# Editing a minibinder against a YhcH/YjgK/YiaL family protein

A loop tyrosine marks this site on the target, a YhcH/YjgK/YiaL family protein from *Streptococcus iniae*. A 64-residue minibinder rests a helix against it and pairs a strand with a nearby target strand.

Target: MIIDSLSNLSHYRFLHPNLDRAIDYLMQTDLQELSYGRHAIKGDQVFLNYGENQLIENPENKYEYHRHYADIHIVMEGAETISYGYQPQETLVDYRLQEDYGFDACQSSLEVTLKPGYFLIFFPEERHRPGGLADSGFEMVKVVVKALMDDSNQVV

Starting binder: TREEKEEARRRMREIARELRRELLRYLSPEDRYYIHRLFYTDPDGNRYEVVFYPNGFAVVTQLN

Structure prediction before any mutation:
Amino acid sequence: MIIDSLSNLSHYRFLHPNLDRAIDYLMQTDLQELSYGRHAIKGDQVFLNYGENQLIENPENKYEYHRHYADIHIVMEGAETISYGYQPQETLVDYRLQEDYGFDACQSSLEVTLKPGYFLIFFPEERHRPGGLADSGFEMVKVVVKALMDDSNQVV
Amino acid sequence: TREEKEEARRRMREIARELRRELLRYLSPEDRYYIHRLFYTDPDGNRYEVVFYPNGFAVVTQLN
Repeated sequence: MIIDSLSNLSHYRFLHPNLDRAIDYLMQTDLQELSYGRHAIKGDQVFLNYGENQLIENPENKYEYHRHYADIHIVMEGAETISYGYQPQETLVDYRLQEDYGFDACQSSLEVTLKPGYFLIFFPEERHRPGGLADSGFEMVKVVVKALMDDSNQVV
Repeated sequence: TREEKEEARRRMREIARELRRELLRYLSPEDRYYIHRLFYTDPDGNRYEVVFYPNGFAVVTQLN
């Protein structure tokens, strides 16, 4: 995972073409001008979800992961506690191809409080648990950018 | 258009709150692991896609 200031976004180019598209969009777009909802950046390969989150105080040991998409989390209003999970112990939900997610319980974690002005990237296979309460109340507003990390020539 | 955007955001937050309340009356604890996609038409004919993610994230997209 990567956490840094939004002012440093350009430092993370050249990892993948679709991540470059997401980074370039974020650097060129005033997110405050977007409506809530889903915004296509490049069809289904790169897109942005803009919405609100209901936070919880004591989240369960359940961590989501993706196999094909990376996630970029950006807080627009409030704050959110997001946990990185490692040492997966137990499958809670088998991977679902349709929506590219599964859930594991993890033995170990690192907790991050994400605030406006910063971003957090999770790559495929990285277990993560967003939606934790921080210091700004139980409701917050965020952007999540999804970038397909597959080779465009792969057939599955 | 700033006031229009803020009004639209308030409306979309309210839609998410009402539909989440209704959805939670019928969901088991196991159902909370899944993504829930709903379609809603308000009295004025505005159409919305509402997506609830397992970790409390809700995305309301106006379709018309």

Every structure and outcome here is computed, not measured. Each variant is compared with the baseline, the best design so far. Edited positions are the binder's, and the residues they contact are the target's.

## K5H, R32V and R37Q

K5 forms a salt bridge with target E33, R37 grazes E99, and R32 has no lasting partner. What does removing these charges do? The predicted effect is neutral. H5 keeps a hydrogen bond to the E33 backbone, while binder R2 takes over the salt bridge, perhaps compensating.

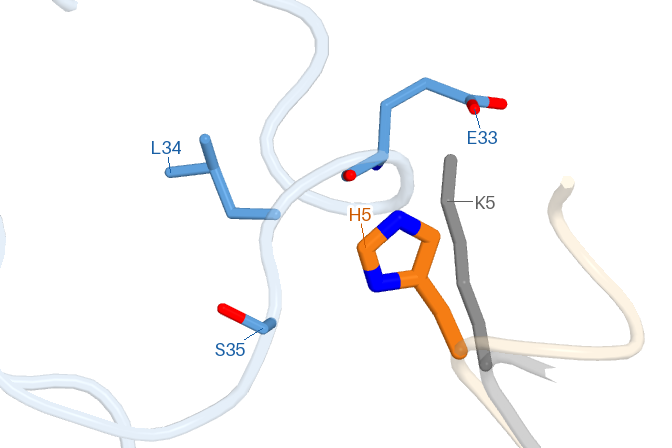
K5H beside target E33, L34 and S35, with old side chain gray, new orange and target blue. Here and below, any dashes link polar atoms that lie close in one sampled model; the text counts only contacts that most of the models share.

## M12T, R20E and Y33F

M12 touches target Y36, R20 touches Q54, and Y33 rests against K62, V93 and F103. Can all three change together? The variant ranks far worse. Its placement is too uncertain to explain why.

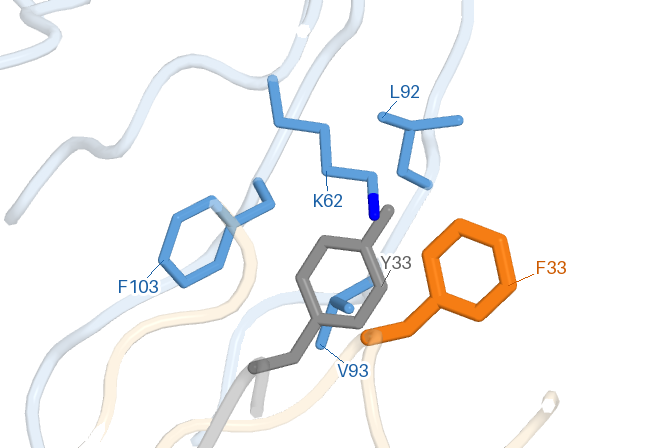
Y33F with target K62, L92, V93 and F103.

## F57R and V60I

On the pairing strand, F57 nestles among target N49, G51, K142 and V144, and V60 bonds backbone to backbone with G37. How do arginine and isoleucine fare? A large loss is predicted. The binder shifts: I60 pairs with E52, and R57 reaches E64 but sits near positive K142. Losing the ring probably unseats the strand.

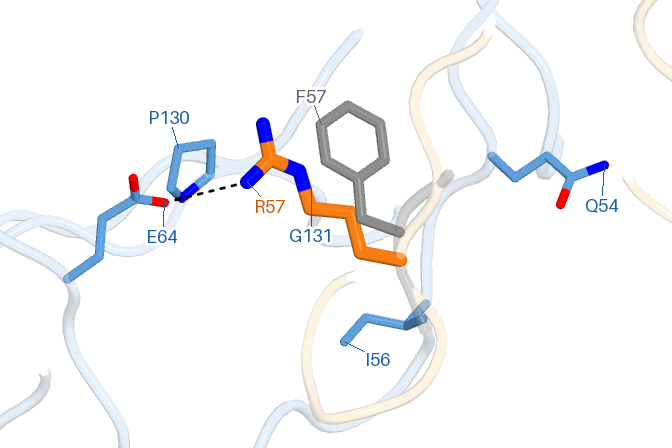
F57R near target E64, P130 and G131, with the old binder overlaid on the new pose.

## M12D and R32Y

Does it matter if M12, lying against target Y36, becomes acidic and the free R32 aromatic? The ranking hardly moves. D12 only brushes Y36, and Y32 skims K62, suggesting that methionine contributes little.

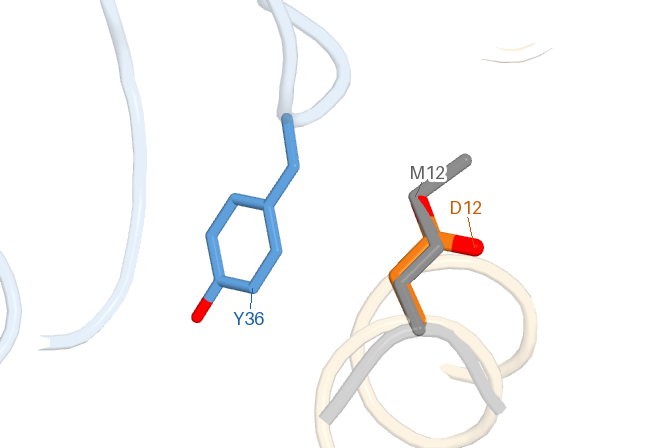
M12D beside target Y36.

## R9L and G56T

R9 hydrogen-bonds to target Y50 and the Q32 and L34 backbone, while G56 pairs with Q54. What about leucine and threonine? They are predicted to be strongly deleterious. T56 adds contacts, but L9, though still touching Y36, cannot donate side-chain hydrogen bonds, a likely cost.

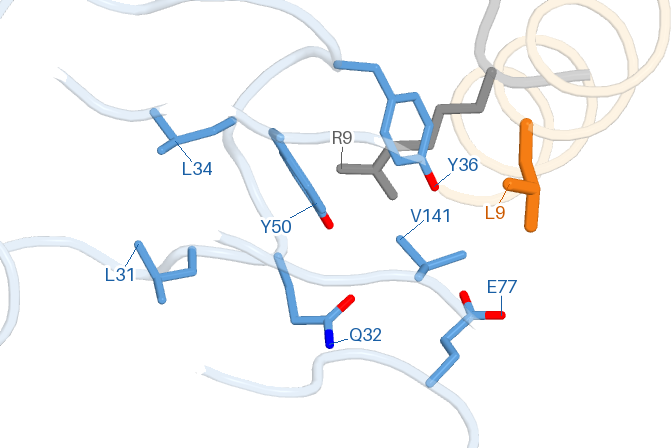
R9L among target Q32, L34, Y36 and Y50.

## Y33F and A58V

What if Y33, against target V93 and F103, loses its hydroxyl while A58, paired with E52, grows? The variant ranks level with the baseline. F33 keeps the ring contacts and V58 the pairing, so the hydroxyl appears dispensable.

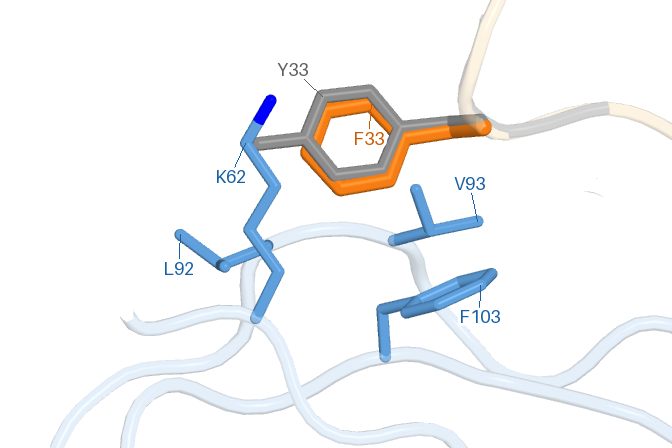
Y33F against target K62, L92, V93 and F103.

## R9K and N55S

R9 bonds to target Q32, L34 and Y50, while loop residue N55 bonds to E64 and touches P130. How do shorter polar side chains compare? This variant ranks better and becomes the baseline. K9 preserves the hydrogen bonds, and S55 trades E64 for a backbone bond to N53. The loop may sit better, though neither edit is tested alone.

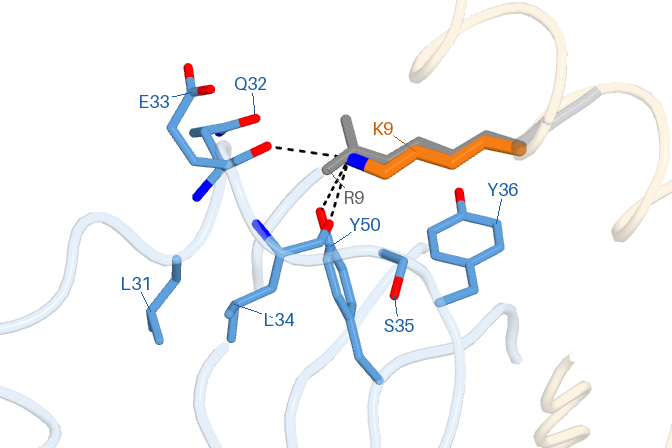
R9K among target Q32, L34, Y36 and Y50.

## Y33R and A58T

Y33 covers target K62, L92, V93 and F103, and A58 pairs with E52. Can arginine and threonine stand in? The prediction is neutral. R33 retains only V93, which binder Y34 now also touches, and T58 stays paired. The ring at 33 seems optional.

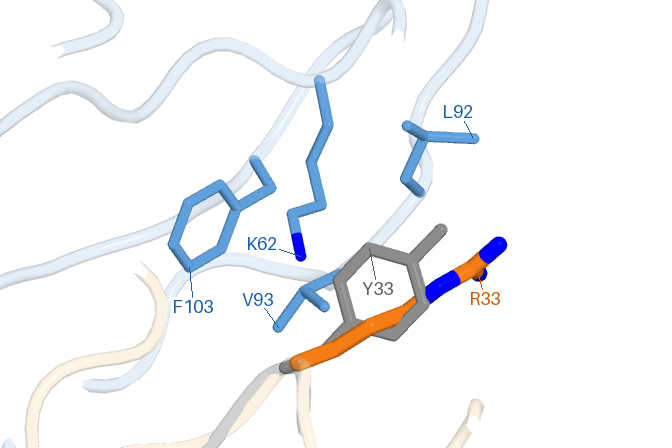
Y33R with target K62, L92, V93 and F103.

## K9I and R20N

K9 bonds to target Q32, L34 and Y50, and R20 leans on Q54. What follows when both lose their charge? The design ranks much worse. I9 touches only Y36, and N20 scarcely reaches Q54. As with leucine, missing hydrogen bonds at 9 are a plausible cause.

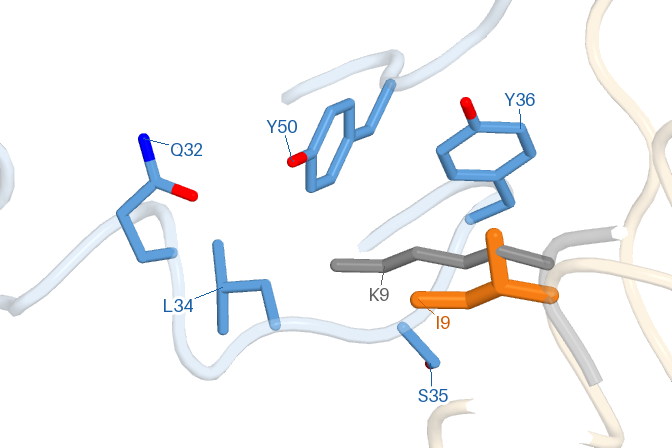
K9I beside target Q32, L34, Y36 and Y50.

## R13F and A58H

R13 hydrogen-bonds to target Y36 and touches E52, the backbone partner of A58. Do rings suit these positions? The result is a large predicted loss. Both rings meet E52, but the Y36 bond disappears, as do binder K9's bonds to Q32 and L34. The added bulk may displace the helix.

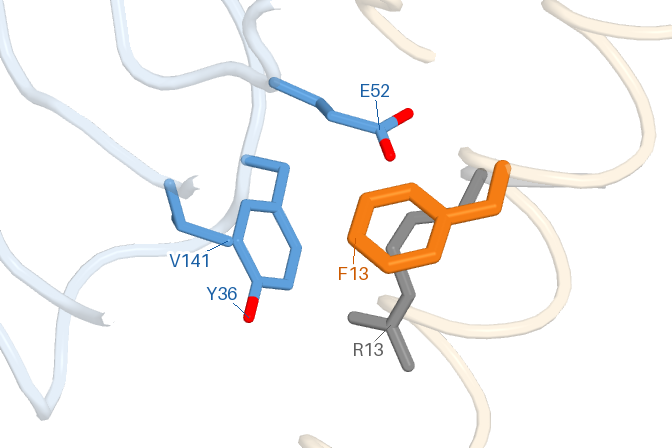
R13F near target Y36, E52 and V141.

## K9R, P29D and S55N

K9 bonds to target Y50, S55 bonds to N53, and P29 makes no stable contact. What if 9 and 55 revert while 29 turns acidic? The variant ranks worse. R9 lacks the Y50 bond, and N55 returns to E64. This fits the earlier preference for lysine with serine, although P29D may contribute.

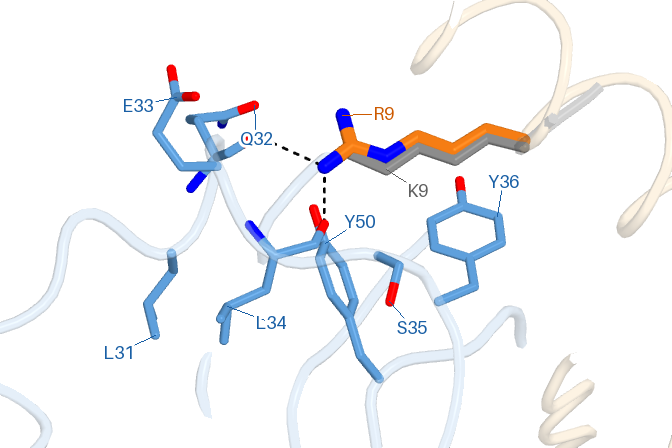
K9R among target Q32, L34, Y36 and Y50.

## K9R, I35P and F57S

Besides K9's bonds around target Y50, these edits involve I35, backbone-bonded to Y101, and F57, seated against K142 and V144. What is their joint effect? It is predicted to be deleterious. R9 keeps the bonds, but proline has no backbone NH to offer Y101, and serine gives up the ring's packing. Either could explain the drop.

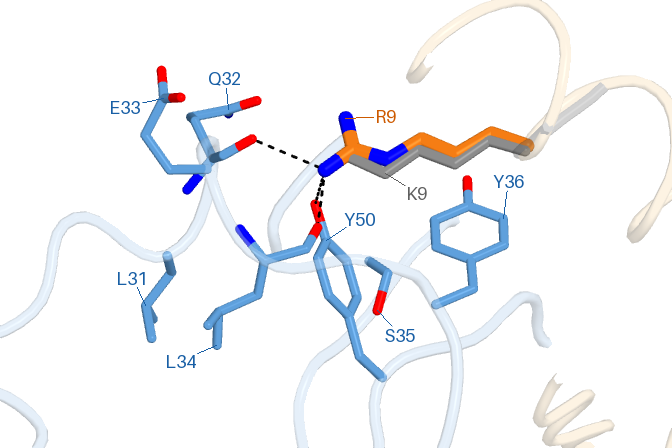
K9R with target Q32, L34, Y36 and Y50.

## Y34R and T61V

Y34 lies against target R96, and T61 hydrogen-bonds to the R38 backbone. How are arginine and valine received? The ranking is far worse. R34 gains a salt bridge with E99 but may be repelled by R96. V61 lacks the bonding hydroxyl, and binder V60 loses its pairing with G37, suggesting a loosened strand.

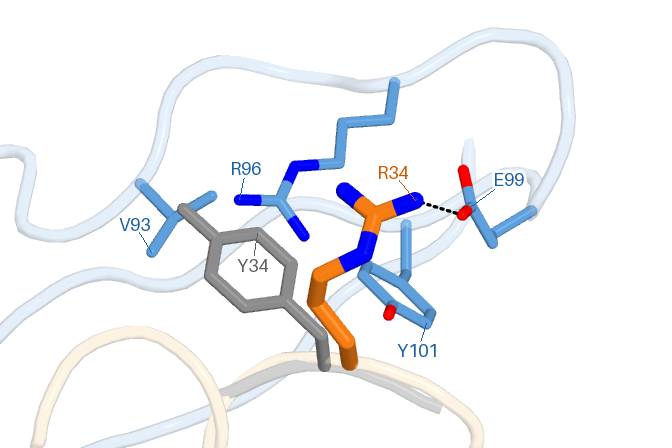
Y34R near target V93, R96, E99 and Y101.

## K5F and V59I

K5 pairs its charge with target E33, and V59 touches G37 and N49. Is there room for larger hydrophobic groups? A loss is predicted. F5 spreads over E33, L34 and S35, and I59 keeps valine's partners. However, binder R13 loses its Y36 bond, so either edit may nudge the helix.

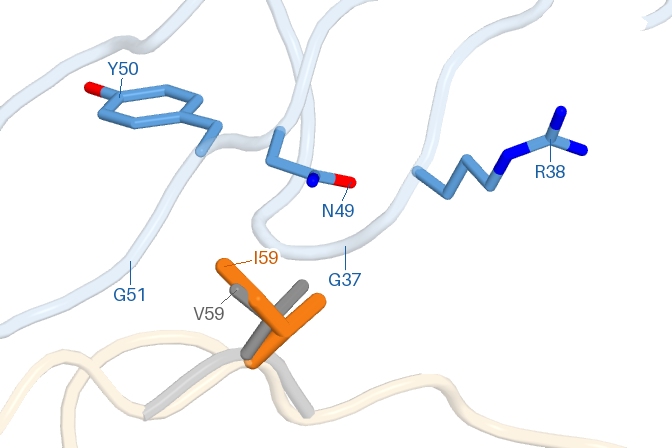
V59I beside target G37, R38 and N49.

## D31E, Y53E and S55D

Y53 bonds to target N49, S55 bonds to N53, and D31 has no regular partner. What do acidic replacements bring? They rank worse. E53 hardly reaches N49, and D55 sits near negative E64, so a lost bond and repulsion may both count.

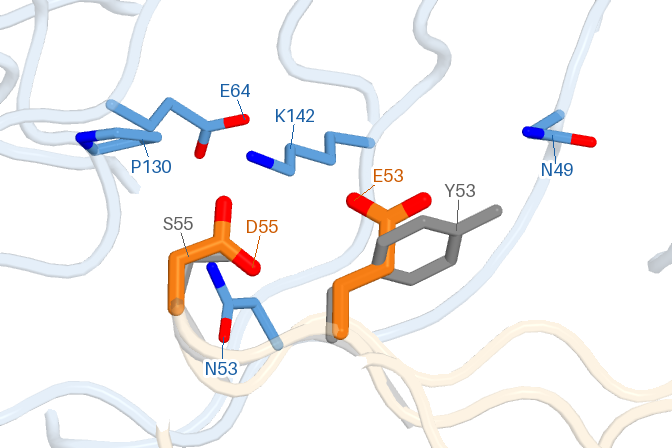
S55D and Y53E near target N49, N53, E64 and P130.

## K5L, M12Q and Y33K

K5 forms its salt bridge with target E33, M12 touches Y36, and Y33 spans K62 to F103. How does this combination rank? It is predicted to be beneficial and becomes the baseline. L5 lies along E33, L34 and S35, Q12 stays against Y36, and K33 keeps only V93. Leucine may cover that loop without phenylalanine's bulk, but the contacts single out no edit.

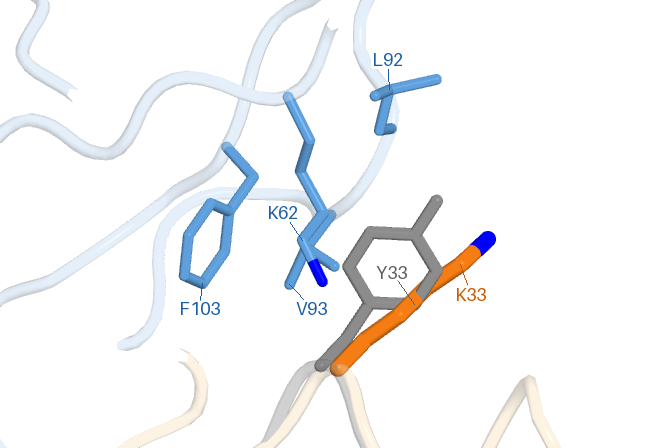
Y33K with target K62, L92, V93 and F103.

## The resulting design

The best design carries K5L, R9K, M12Q, Y33K and N55S. It ranks far better than the start, with a confidently modelled interface.

Final binder: TREELEEAKRRQREIARELRRELLRYLSPEDRKYIHRLFYTDPDGNRYEVVFYPSGFAVVTQLN

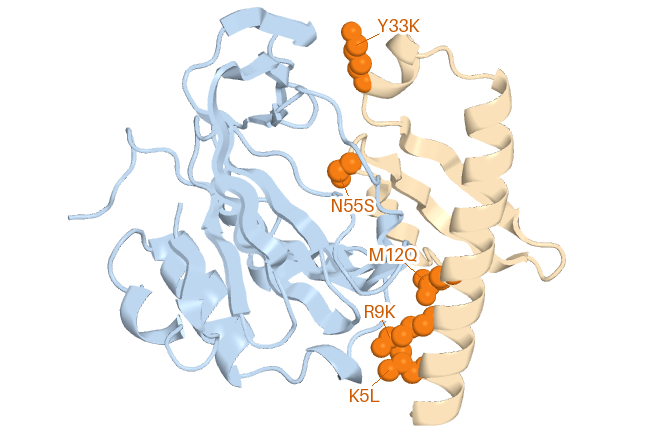
The final complex, target pale blue and binder pale orange, with changed side chains as orange spheres.

## What this target wants

On the binder's first helix, the predictions favor long hydrogen-bond donors: lysine at 9 for target Q32, L34 and Y50, and arginine at 13 for Y36. Along the pairing strand, they favor F57 against target K142 and V144, T61 bonded to R38, and an intact backbone pairing with E52 and Q54. In the binder's loops, they favor serine at 55, tyrosine at 34 and a backbone NH at 35. Binder positions 5, 12 and 33 appear more flexible, with leucine, glutamine and lysine in the best design.

Because edits come in groups, the cautions are inferences. The predictions disfavor hydrophobic replacements at binder 9 or 13, removing the ring at 57, and placing like charges beside target R96, K142 or E64.